# Substitutions in a minibinder against a GNAT acetyltransferase

The target is a GNAT family acetyltransferase from Pseudoramibacter alactolyticus.

Target sequence: MKGRFEIVEIRMQAGLPPDARTIRQTVFVDEQGFHDEFDALDKTATHLVAYENNQAVGCCRFYRDASGAYHIGRIAVIRTHRGEGFGAQMVMAAEKVLKGRGVPILQLSAQVRVQSFYEKLGYAAKGENYLDEFCEHITMEKTLA

Starting minibinder sequence: QNFDRIGDEIWFMVTLKNEDGDEEQYIIILRKDPDDERAFLRALRNLLRRFRNKRYRVEIFPN

In silico complex, binder last:
Amino acid sequence: MKGRFEIVEIRMQAGLPPDARTIRQTVFVDEQGFHDEFDALDKTATHLVAYENNQAVGCCRFYRDASGAYHIGRIAVIRTHRGEGFGAQMVMAAEKVLKGRGVPILQLSAQVRVQSFYEKLGYAAKGENYLDEFCEHITMEKTLA
Amino acid sequence: QNFDRIGDEIWFMVTLKNEDGDEEQYIIILRKDPDDERAFLRALRNLLRRFRNKRYRVEIFPN
């Protein structure tokens, strides 16, 4: 049975790709009910979109803030493809790119309900939980050395 | 778990020059089928064929 995924393509670009806009609309707005999902960082962030069999299945973005710190966020996988490792692949792809650029630390804001996912990827909580809209979040970070 | 088997995947970056002269980057992850090396080589060959008429370079990620 060929149930394994043999080829994953992750495309990167500055500025929000249409496929990433669609995935984030579906996952964060339609499913989870967030408002103000799209923001000014979408214009300058580097966006990743993961494809399998020419279907966009997930996205994320990373950016450098005013202090010089790097952040990854907006990590989403379409419902039919969850639990198959696409989220981890996109996070690790961003890490490989940023590590190659000499970036020492990558930060993220995780919904607390998925904190364990990032812990398995080597992120550690930093600080206390905080509320963003209706959801608790926690800042997490990983050293990329 | 597949998450713990990074050694079974080959990761490379393909950099293309688009029509405007800007560079576009793709990360491609191939998972080796442990039972069929020839299928893996065919998948790799088919992947590289996608770029045959384009100016591109390929880098393999370490690890």

Every structure and every change in binding described here comes from computation rather than measurement.

## The binder's second strand and opening loop

The first candidate changes the binder's Asp22, which has no lasting contact with the target, to Glu. If the budget covers only variants that improve binding, does it qualify?

It doesn't; predicted binding is flat. Glu22 also stays clear of the target, so a longer side chain with the same charge probably has little to act on. The starting sequence remains the working design.

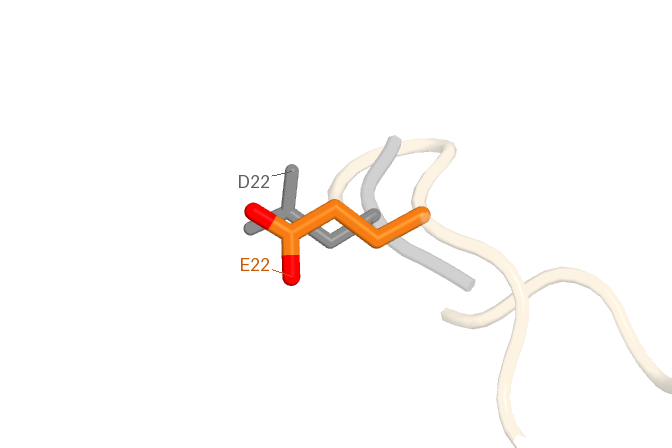
Asp22 to Glu, with the old side chain gray and the new one orange; target residues, blue in these close-ups, are too distant to appear here. Each close-up shows one of several predicted models, with close polar atoms joined by dashes; the discussion ignores those that don't recur across predictions.

The binder's Phe3 rests against the target's Lys120 and Leu121, Ile28 lies against target Glu9, and Arg31 makes a backbone hydrogen bond with target Glu6. Is there any binding penalty from Phe3 to Met, Ile28 to Val and Arg31 to His together?

None is predicted, and no bonus either, so the working design stands. Met3 loses hold of the target and Val28 only grazes it, suggesting that neither old contact is essential. His31 keeps the backbone bond, which needs no particular side chain.

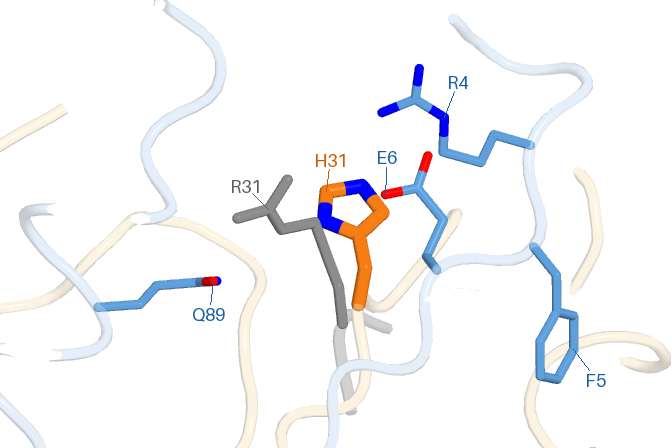
Arg31 to His, with target Arg4, Phe5, Glu6 and Gln89.

The binder's Ile29 pairs its backbone with the target's Val8 and leans on target Gln89. If Ile29 were changed to Val, would binding suffer?

No, it is expected to hold steady, and the working design keeps Ile. Val29 gives up the Gln89 contact but retains the backbone bond. Both residues are hydrophobic and branch near the backbone, which suits a strand and may explain the tolerance.

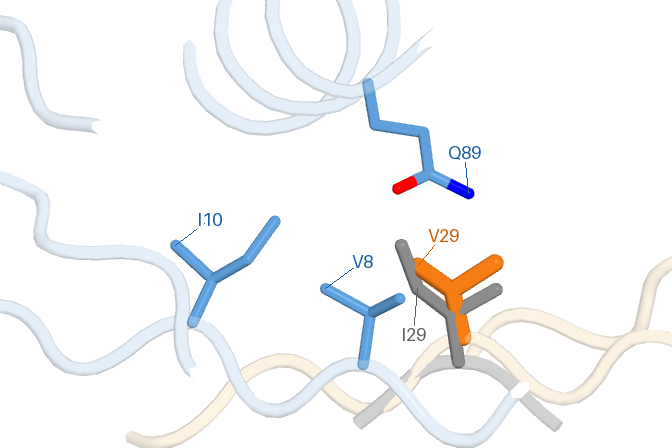
Ile29 to Val, with target Val8, Ile10 and Gln89.

The binder's Arg5 sits in the opening loop without a stable target contact. Is Arg5 to Glu worth synthesizing for tighter binding?

Probably not; modelled binding looks unchanged, and the substitution is dropped. Glu5 finds no partner either, which may be why reversing the charge matters so little. The neighboring binder residue Ile6 leaves target Met92 at no evident cost.

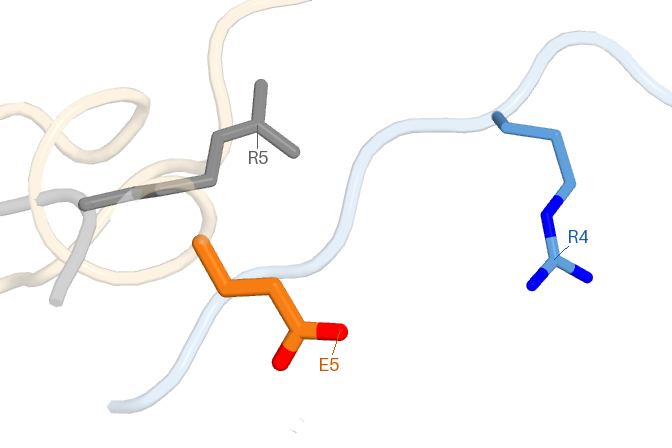
Arg5 to Glu, with target Arg4.

The binder's Leu30, on the second strand, lies against the target's Ile7. How does Leu30 to Gln alter recognition of the target?

Predicted recognition is unchanged, as is the working design. Gln30 still touches Ile7. Its methylene groups may supply enough nonpolar surface for this contact despite the polar tip.

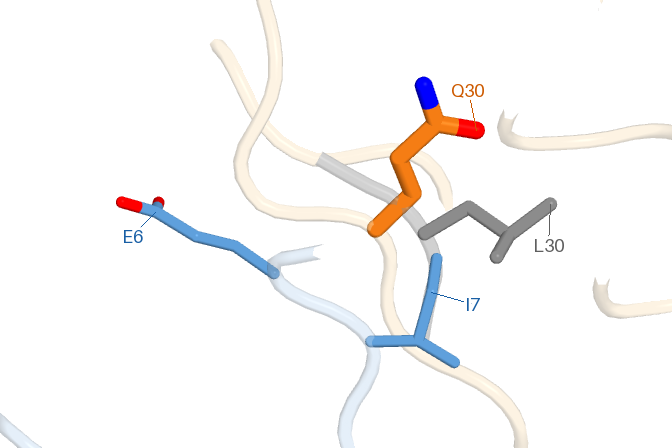
Leu30 to Gln, with target Glu6 and Ile7.

This candidate combines Asn2 to Ile with Ile29 to Thr. The binder's Asn2 is free of the target, while Ile29 meets target Val8 and Gln89. Does the pair earn a place in a budget reserved for improvements?

It doesn't; predicted binding goes down, and the pair is discarded. The model cannot place the binder reliably, so new contacts are unknown. A hydroxyl at position 29 might suit its nonpolar surroundings poorly, but this candidate cannot separate the two substitutions.

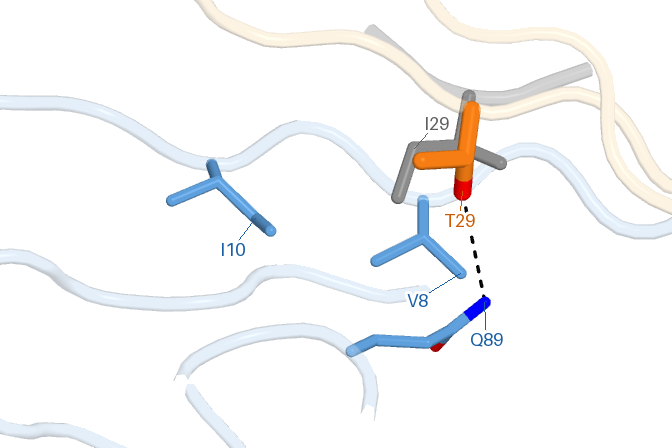
Ile29 to Thr, with target Val8, Ile10 and Gln89.

## The target's helix face and strand edge

The binder's Met13 just brushes the target's Val97, and Gln25 makes only glancing contact with target Ile10, Arg11 and Met12. Does Met13 to Glu with Gln25 to Ile carry a binding penalty?

No, the prediction is a bonus, and this becomes the working design. Ile25 forms a backbone hydrogen bond with target Met12 and nestles against Met12 and Val97. The binder's Glu13 and Glu59 both form salt bridges with target Lys96, although binder Arg57 also comes near that positive charge and Phe61 leaves it. Longer strand pairing, hydrophobic packing and charge attraction could each contribute.

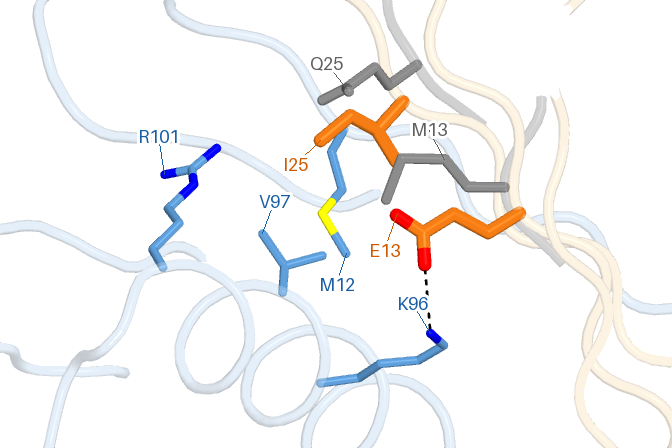
Gln25 to Ile and Met13 to Glu, with target Met12, Lys96, Val97 and Arg101.

The binder's Asp4 has no regular partner on the target, Arg5 now skims target Glu84 and Gly85, and Glu23 skims target Met12, Gln13 and Arg101. Would binding suffer under Asp4 to Arg, Arg5 to Pro and Glu23 to Asn?

Yes, it is predicted to suffer badly, and none is kept. No dependable arrangement of the complex emerges. The faint original contacts do not explain so large a loss; proline may constrain the loop, or removing two acidic residues may upset the charge balance.

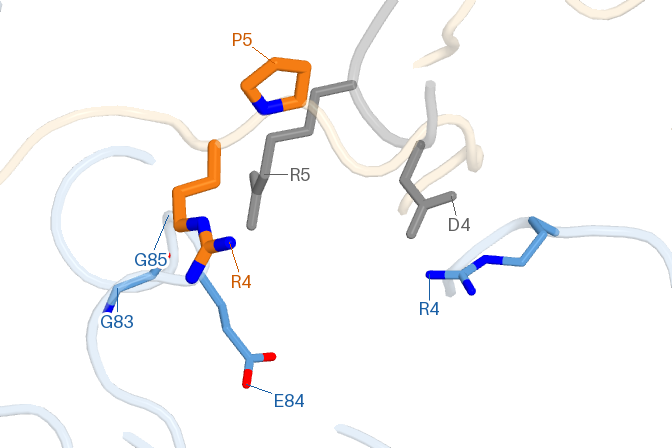
Arg5 to Pro and Asp4 to Arg, with the variant laid onto the earlier design's pose beside target Arg4, Gly83, Glu84 and Gly85.

The binder's Trp11 covers Met92, Ala93 and Lys96 on the target helix. Binder Arg31 has both a backbone bond and a salt bridge with target Glu6, and Arg5 lightly meets target Glu84 and Gly85. Is a candidate with Arg5 to Pro, Trp11 to Glu and Arg31 to Lys worth making?

No, it probably binds far worse, and the working design stays. Its position on the target is uncertain. Replacing a broad aromatic ring with a carboxylate could leave the helix's nonpolar surface uncovered, though Pro5 and Lys31 may share the blame.

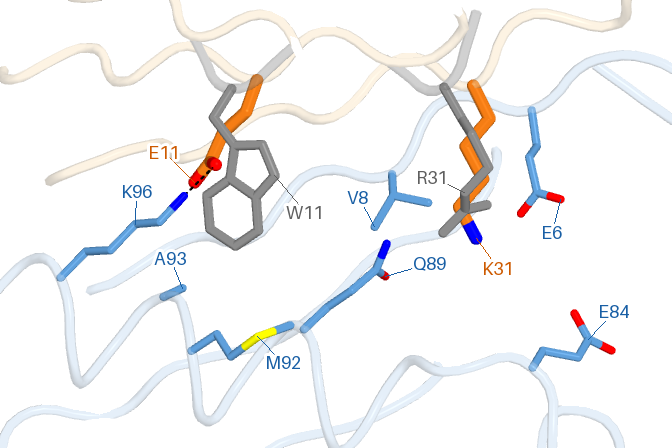
Arg31 to Lys and Trp11 to Glu, with target Glu6, Val8, Glu84, Gln89, Met92, Ala93 and Lys96.

The binder's Glu9 is in slight contact with target Gln89, Ile25 engages target Met12 and Val97, and Tyr26 lies across the target's Glu9 and Arg11. What do Glu9 to Arg, Ile25 to Met and Tyr26 to Met do to recognition?

Recognition is predicted to worsen, so all three are set aside. The model settles on no trustworthy binding geometry. Two flexible methionines may support the pairing strand less well than a branched residue and a ring, but the charge reversal could matter too.

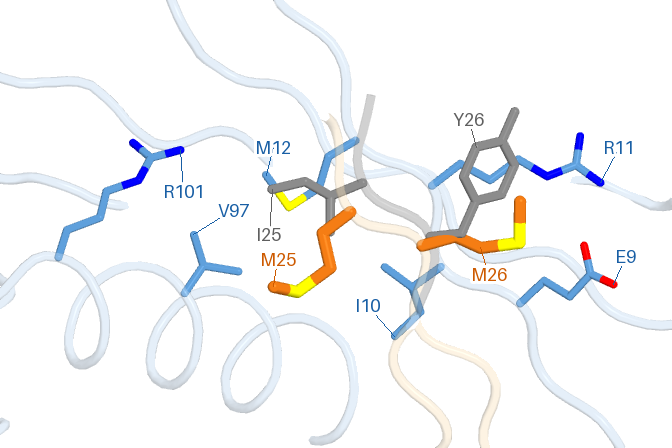
Ile25 to Met and Tyr26 to Met, with target Glu9, Ile10, Arg11, Met12, Val97 and Arg101.

Two binder aromatics change here, Trp11 to Tyr and Tyr26 to Trp. The first sits on target Met92, Ala93 and Lys96, the second on target Glu9 and Arg11. Would this candidate qualify for funding as an improvement?

It wouldn't; computed binding falls, and the working design is retained. Tyr11 reaches only Lys96, while Trp26 adds target Ile10 to its contacts. The binder's Glu13 loses its salt bridge and Ile25 leaves target Val97, although Ile27 and Phe61 gain contacts. Reduced coverage of the helix by the smaller ring is a plausible cause, though it is not tested alone.

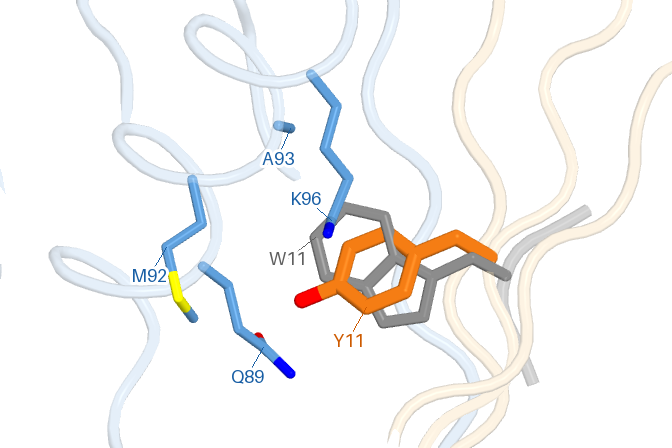
Trp11 to Tyr, with target Gln89, Met92, Ala93 and Lys96.

## The ends of the paired strand and the nearby loops

The binder's Arg31 holds target Glu6 through backbone and side chain. Binder Asp33 touches target Gly3 and Arg4 and hydrogen bonds to the backbone of Arg4. Is there a penalty for Arg31 to Glu with Asp33 to Glu?

Yes, a penalty is predicted, and neither is carried forward. Glu31 keeps the backbone bond but loses the salt bridge, and it may repel the acidic Glu6. Glu33 extends to target Phe5 but loses its hydrogen bond. Both salt bridges to target Lys96 also disappear, so the cost may be spread across the interface.

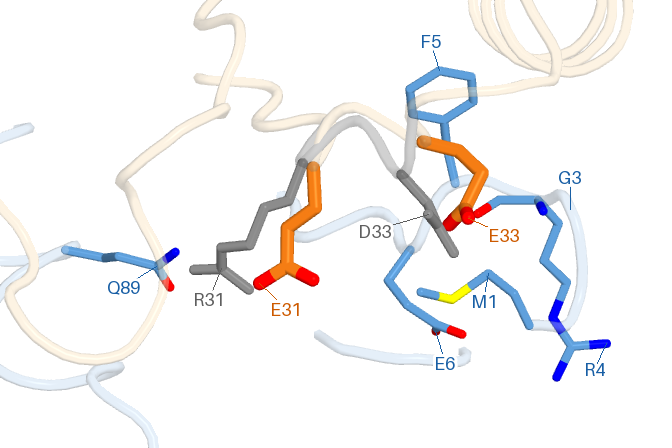
Arg31 to Glu and Asp33 to Glu, with target Met1, Gly3, Arg4, Phe5, Glu6 and Gln89.

The binder's Ile25 pairs with the backbone of target Met12 and fits against Met12 and Val97. If Ile25 were returned to Gln, with Glu13 left in place, would binding suffer?

Yes, modelled binding suffers, and Ile25 stays. The complex can no longer be positioned with confidence. This single substitution shows that Ile25 matters in the working design, probably because a branched hydrocarbon suits both the strand and its nonpolar neighbors better than an amide does.

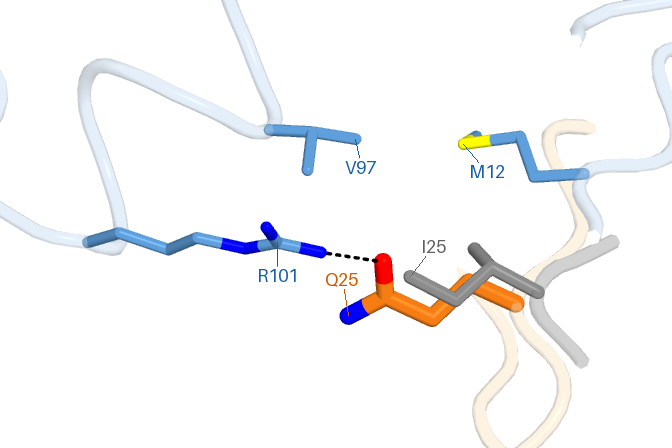
Ile25 to Gln, with target Met12, Val97 and Arg101.

The binder's Asn2, near the chain's beginning, makes no persistent contact with the target. Is Asn2 to Ile on its own worth synthesizing?

Yes, likely so: predicted binding improves, and this becomes the working design. Ile2 has no persistent contact either. Meanwhile binder Asp33 leaves target Gly3, and binder Glu59 loses its salt bridge with target Lys96. The contacts do not explain the gain.

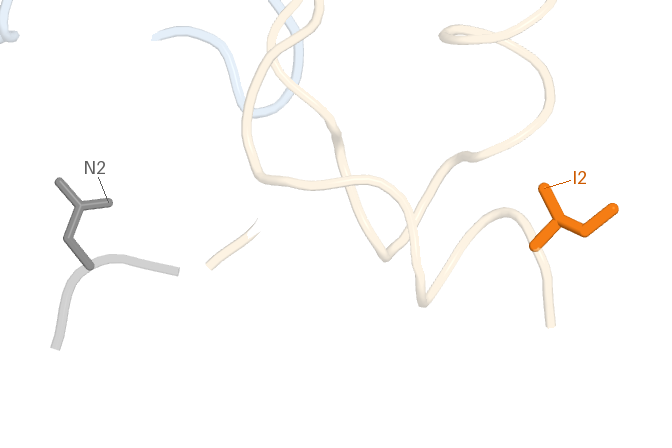
Asn2 to Ile, with the old binder laid onto the new pose and no target residue near enough to draw.

The binder's Glu24 grazes target Met12, Tyr26 rests on target Glu9 and Arg11, and Ala39, in the binder's helix, grazes target Phe5. How is recognition altered by Glu24 to Asp, Tyr26 to His and Ala39 to Glu?

It worsens sharply in the prediction, and the candidate is dropped. No reliable docking results. Aspartate is a poor strand former, histidine offers less surface than tyrosine, and glutamate adds bulk and charge near Phe5; any of these could contribute.

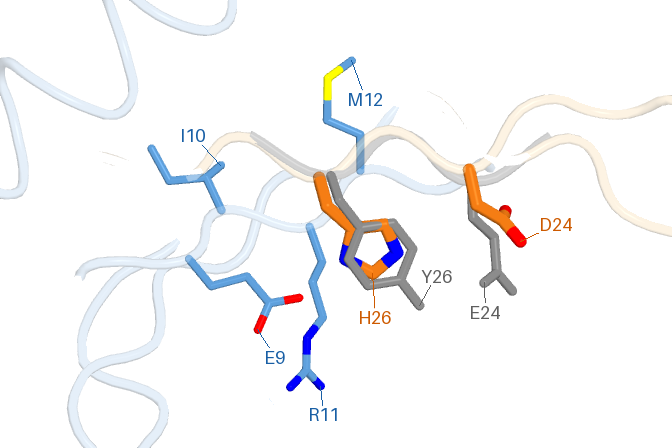
Tyr26 to His and Glu24 to Asp, with target Glu9, Ile10, Arg11 and Met12.

## The middle of the interface

The binder's Ile27 pairs its backbone with target Ile10 and touches target Met12 and Ala93. Binder Ile28 lies against target Glu9, and Asp22 is out of contact. With money only for improvements, do Asp22 to Glu, Ile27 to Phe and Ile28 to Val qualify together?

They do; predicted binding goes up, and all three enter the working design. Phe27 keeps the backbone bond and spreads over target Ala93, Lys96 and Val97. Val28 still meets Glu9, and Glu22 remains free. Binder Ile29 gains target Ile10, and Glu59 replaces Glu13 as the salt bridge partner of Lys96, while Ile25 loses its backbone bond and its Val97 contact.

The larger ring filling space against the helix is the likeliest explanation, since the other two substitutions appeared in earlier candidates without benefit. Phe27 is not tested alone, however.

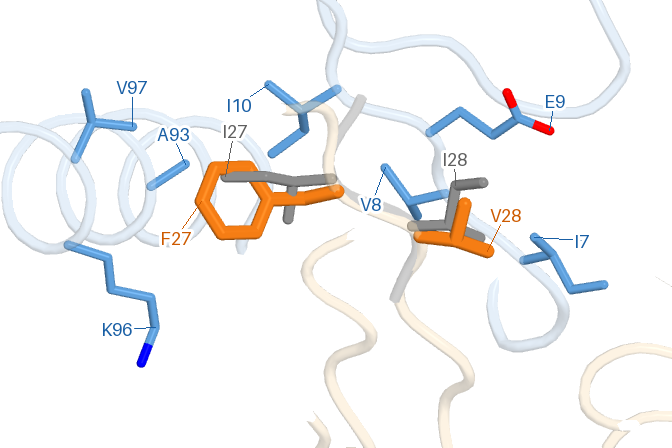
Ile27 to Phe and Ile28 to Val, with target Ile7, Val8, Glu9, Ile10, Ala93, Lys96 and Val97.

The binder's Trp11 now spans target Gln89, Met92, Ala93 and Lys96, and Phe61 also touches Met92. Binder Arg31 hydrogen bonds to the backbones of target Glu6 and Glu84. Is any penalty attached to Trp11 to Gln, Arg31 to Tyr and Phe61 to Ser?

Yes, a large one is predicted, so the working design is unchanged. The model finds no convincing placement. Trading two rings for smaller polar groups probably uncovers Met92, and tyrosine may not reproduce arginine's bond to Glu84. Their separate effects are unknown.

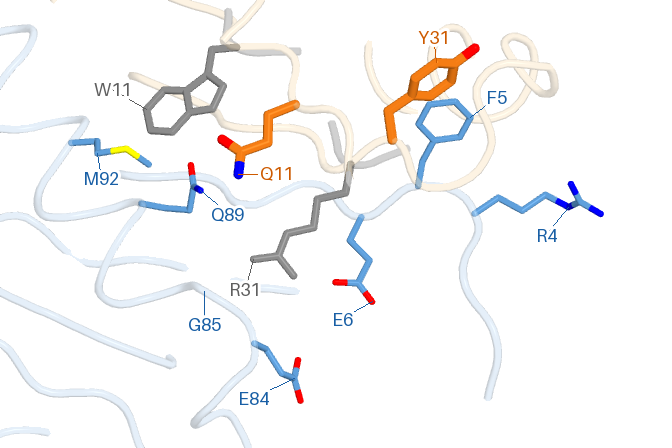
Arg31 to Tyr and Trp11 to Gln, with target Arg4, Phe5, Glu6, Glu84, Gly85, Gln89 and Met92.

The binder's Tyr26 lies against target Arg11, while Arg31 links to target Glu6 and Glu84. Would binding suffer from Tyr26 to His with Arg31 to Met?

Yes, it is expected to suffer greatly, and both are rejected. The bound arrangement is unresolved. Histidine may stack less well against arginine, and methionine's side chain cannot donate a hydrogen bond. Both candidates containing His26 fare much worse, but each carries other changes.

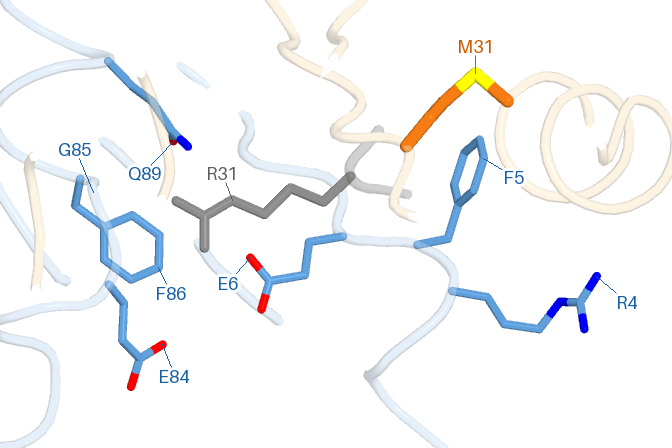
Arg31 to Met, with target Arg4, Phe5, Glu6, Glu84, Gly85, Phe86 and Gln89.

The binder's Ile29 pairs with the backbone of target Val8 and sits against target Ile10 and Gln89. Is Ile29 to Thr alone worth synthesizing for tighter binding?

No, it probably binds far worse, and Ile29 stays. The model yields no credible placement. Threonine has nearly the shape of valine, which the starting design tolerates, so polarity is a likelier problem than size. This also makes Thr29 the main suspect in its earlier pairing with Ile2.

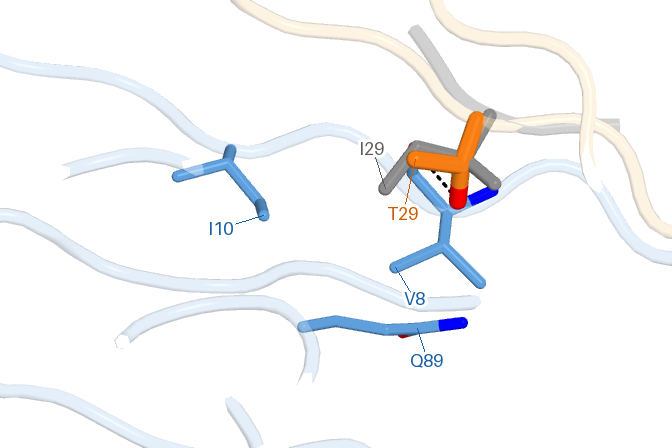
Ile29 to Thr in the design carrying Phe27, with target Val8, Ile10 and Gln89.

## What the target wants from a binder

The best design overall carries Asn2 to Ile, Met13 to Glu, Asp22 to Glu, Gln25 to Ile, Ile27 to Phe and Ile28 to Val. It is predicted to bind far better than the start, with a confidently modelled interface.

Its sequence is: QIFDRIGDEIWFEVTLKNEDGEEEIYFVILRKDPDDERAFLRALRNLLRRFRNKRYRVEIFPN

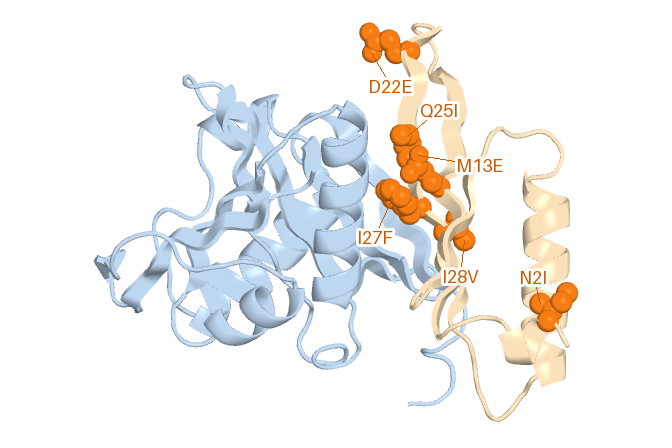
The whole final complex, with the target pale blue, the binder pale orange and the side chains that differ from the start as orange spheres.

The predictions favor a binder strand running along the target's strand edge, with binder positions 27, 29 and 31 making backbone hydrogen bonds to target Ile10, Val8 and Glu6. They favor hydrophobic side chains on one face of that strand: Ile25 against target Met12, Phe27 against target Ala93, Lys96 and Val97, and Ile29 against target Ile10 and Gln89. The binder's Trp11 and Phe61 extend the cover over the target helix around Met92, and Tyr26 rests on target Arg11.

Polar contacts border this core in the model. Binder Arg50 pairs with target Glu9, and binder Glu59 with target Lys96. The binder's own Glu9 hydrogen bonds to target Gln89, and its Arg31 to the backbone of target Glu84.

The clearest things to avoid, according to the predictions, are the polar residues Thr at binder position 29 and Gln at 25. Evidence from combined substitutions also argues against replacing Trp11 or Tyr26, placing an acid at 31, or putting proline at 5. Binder positions 22, 28 and 30 appear tolerant of the modest changes tried, while Ile2 is favored for reasons the contacts do not reveal.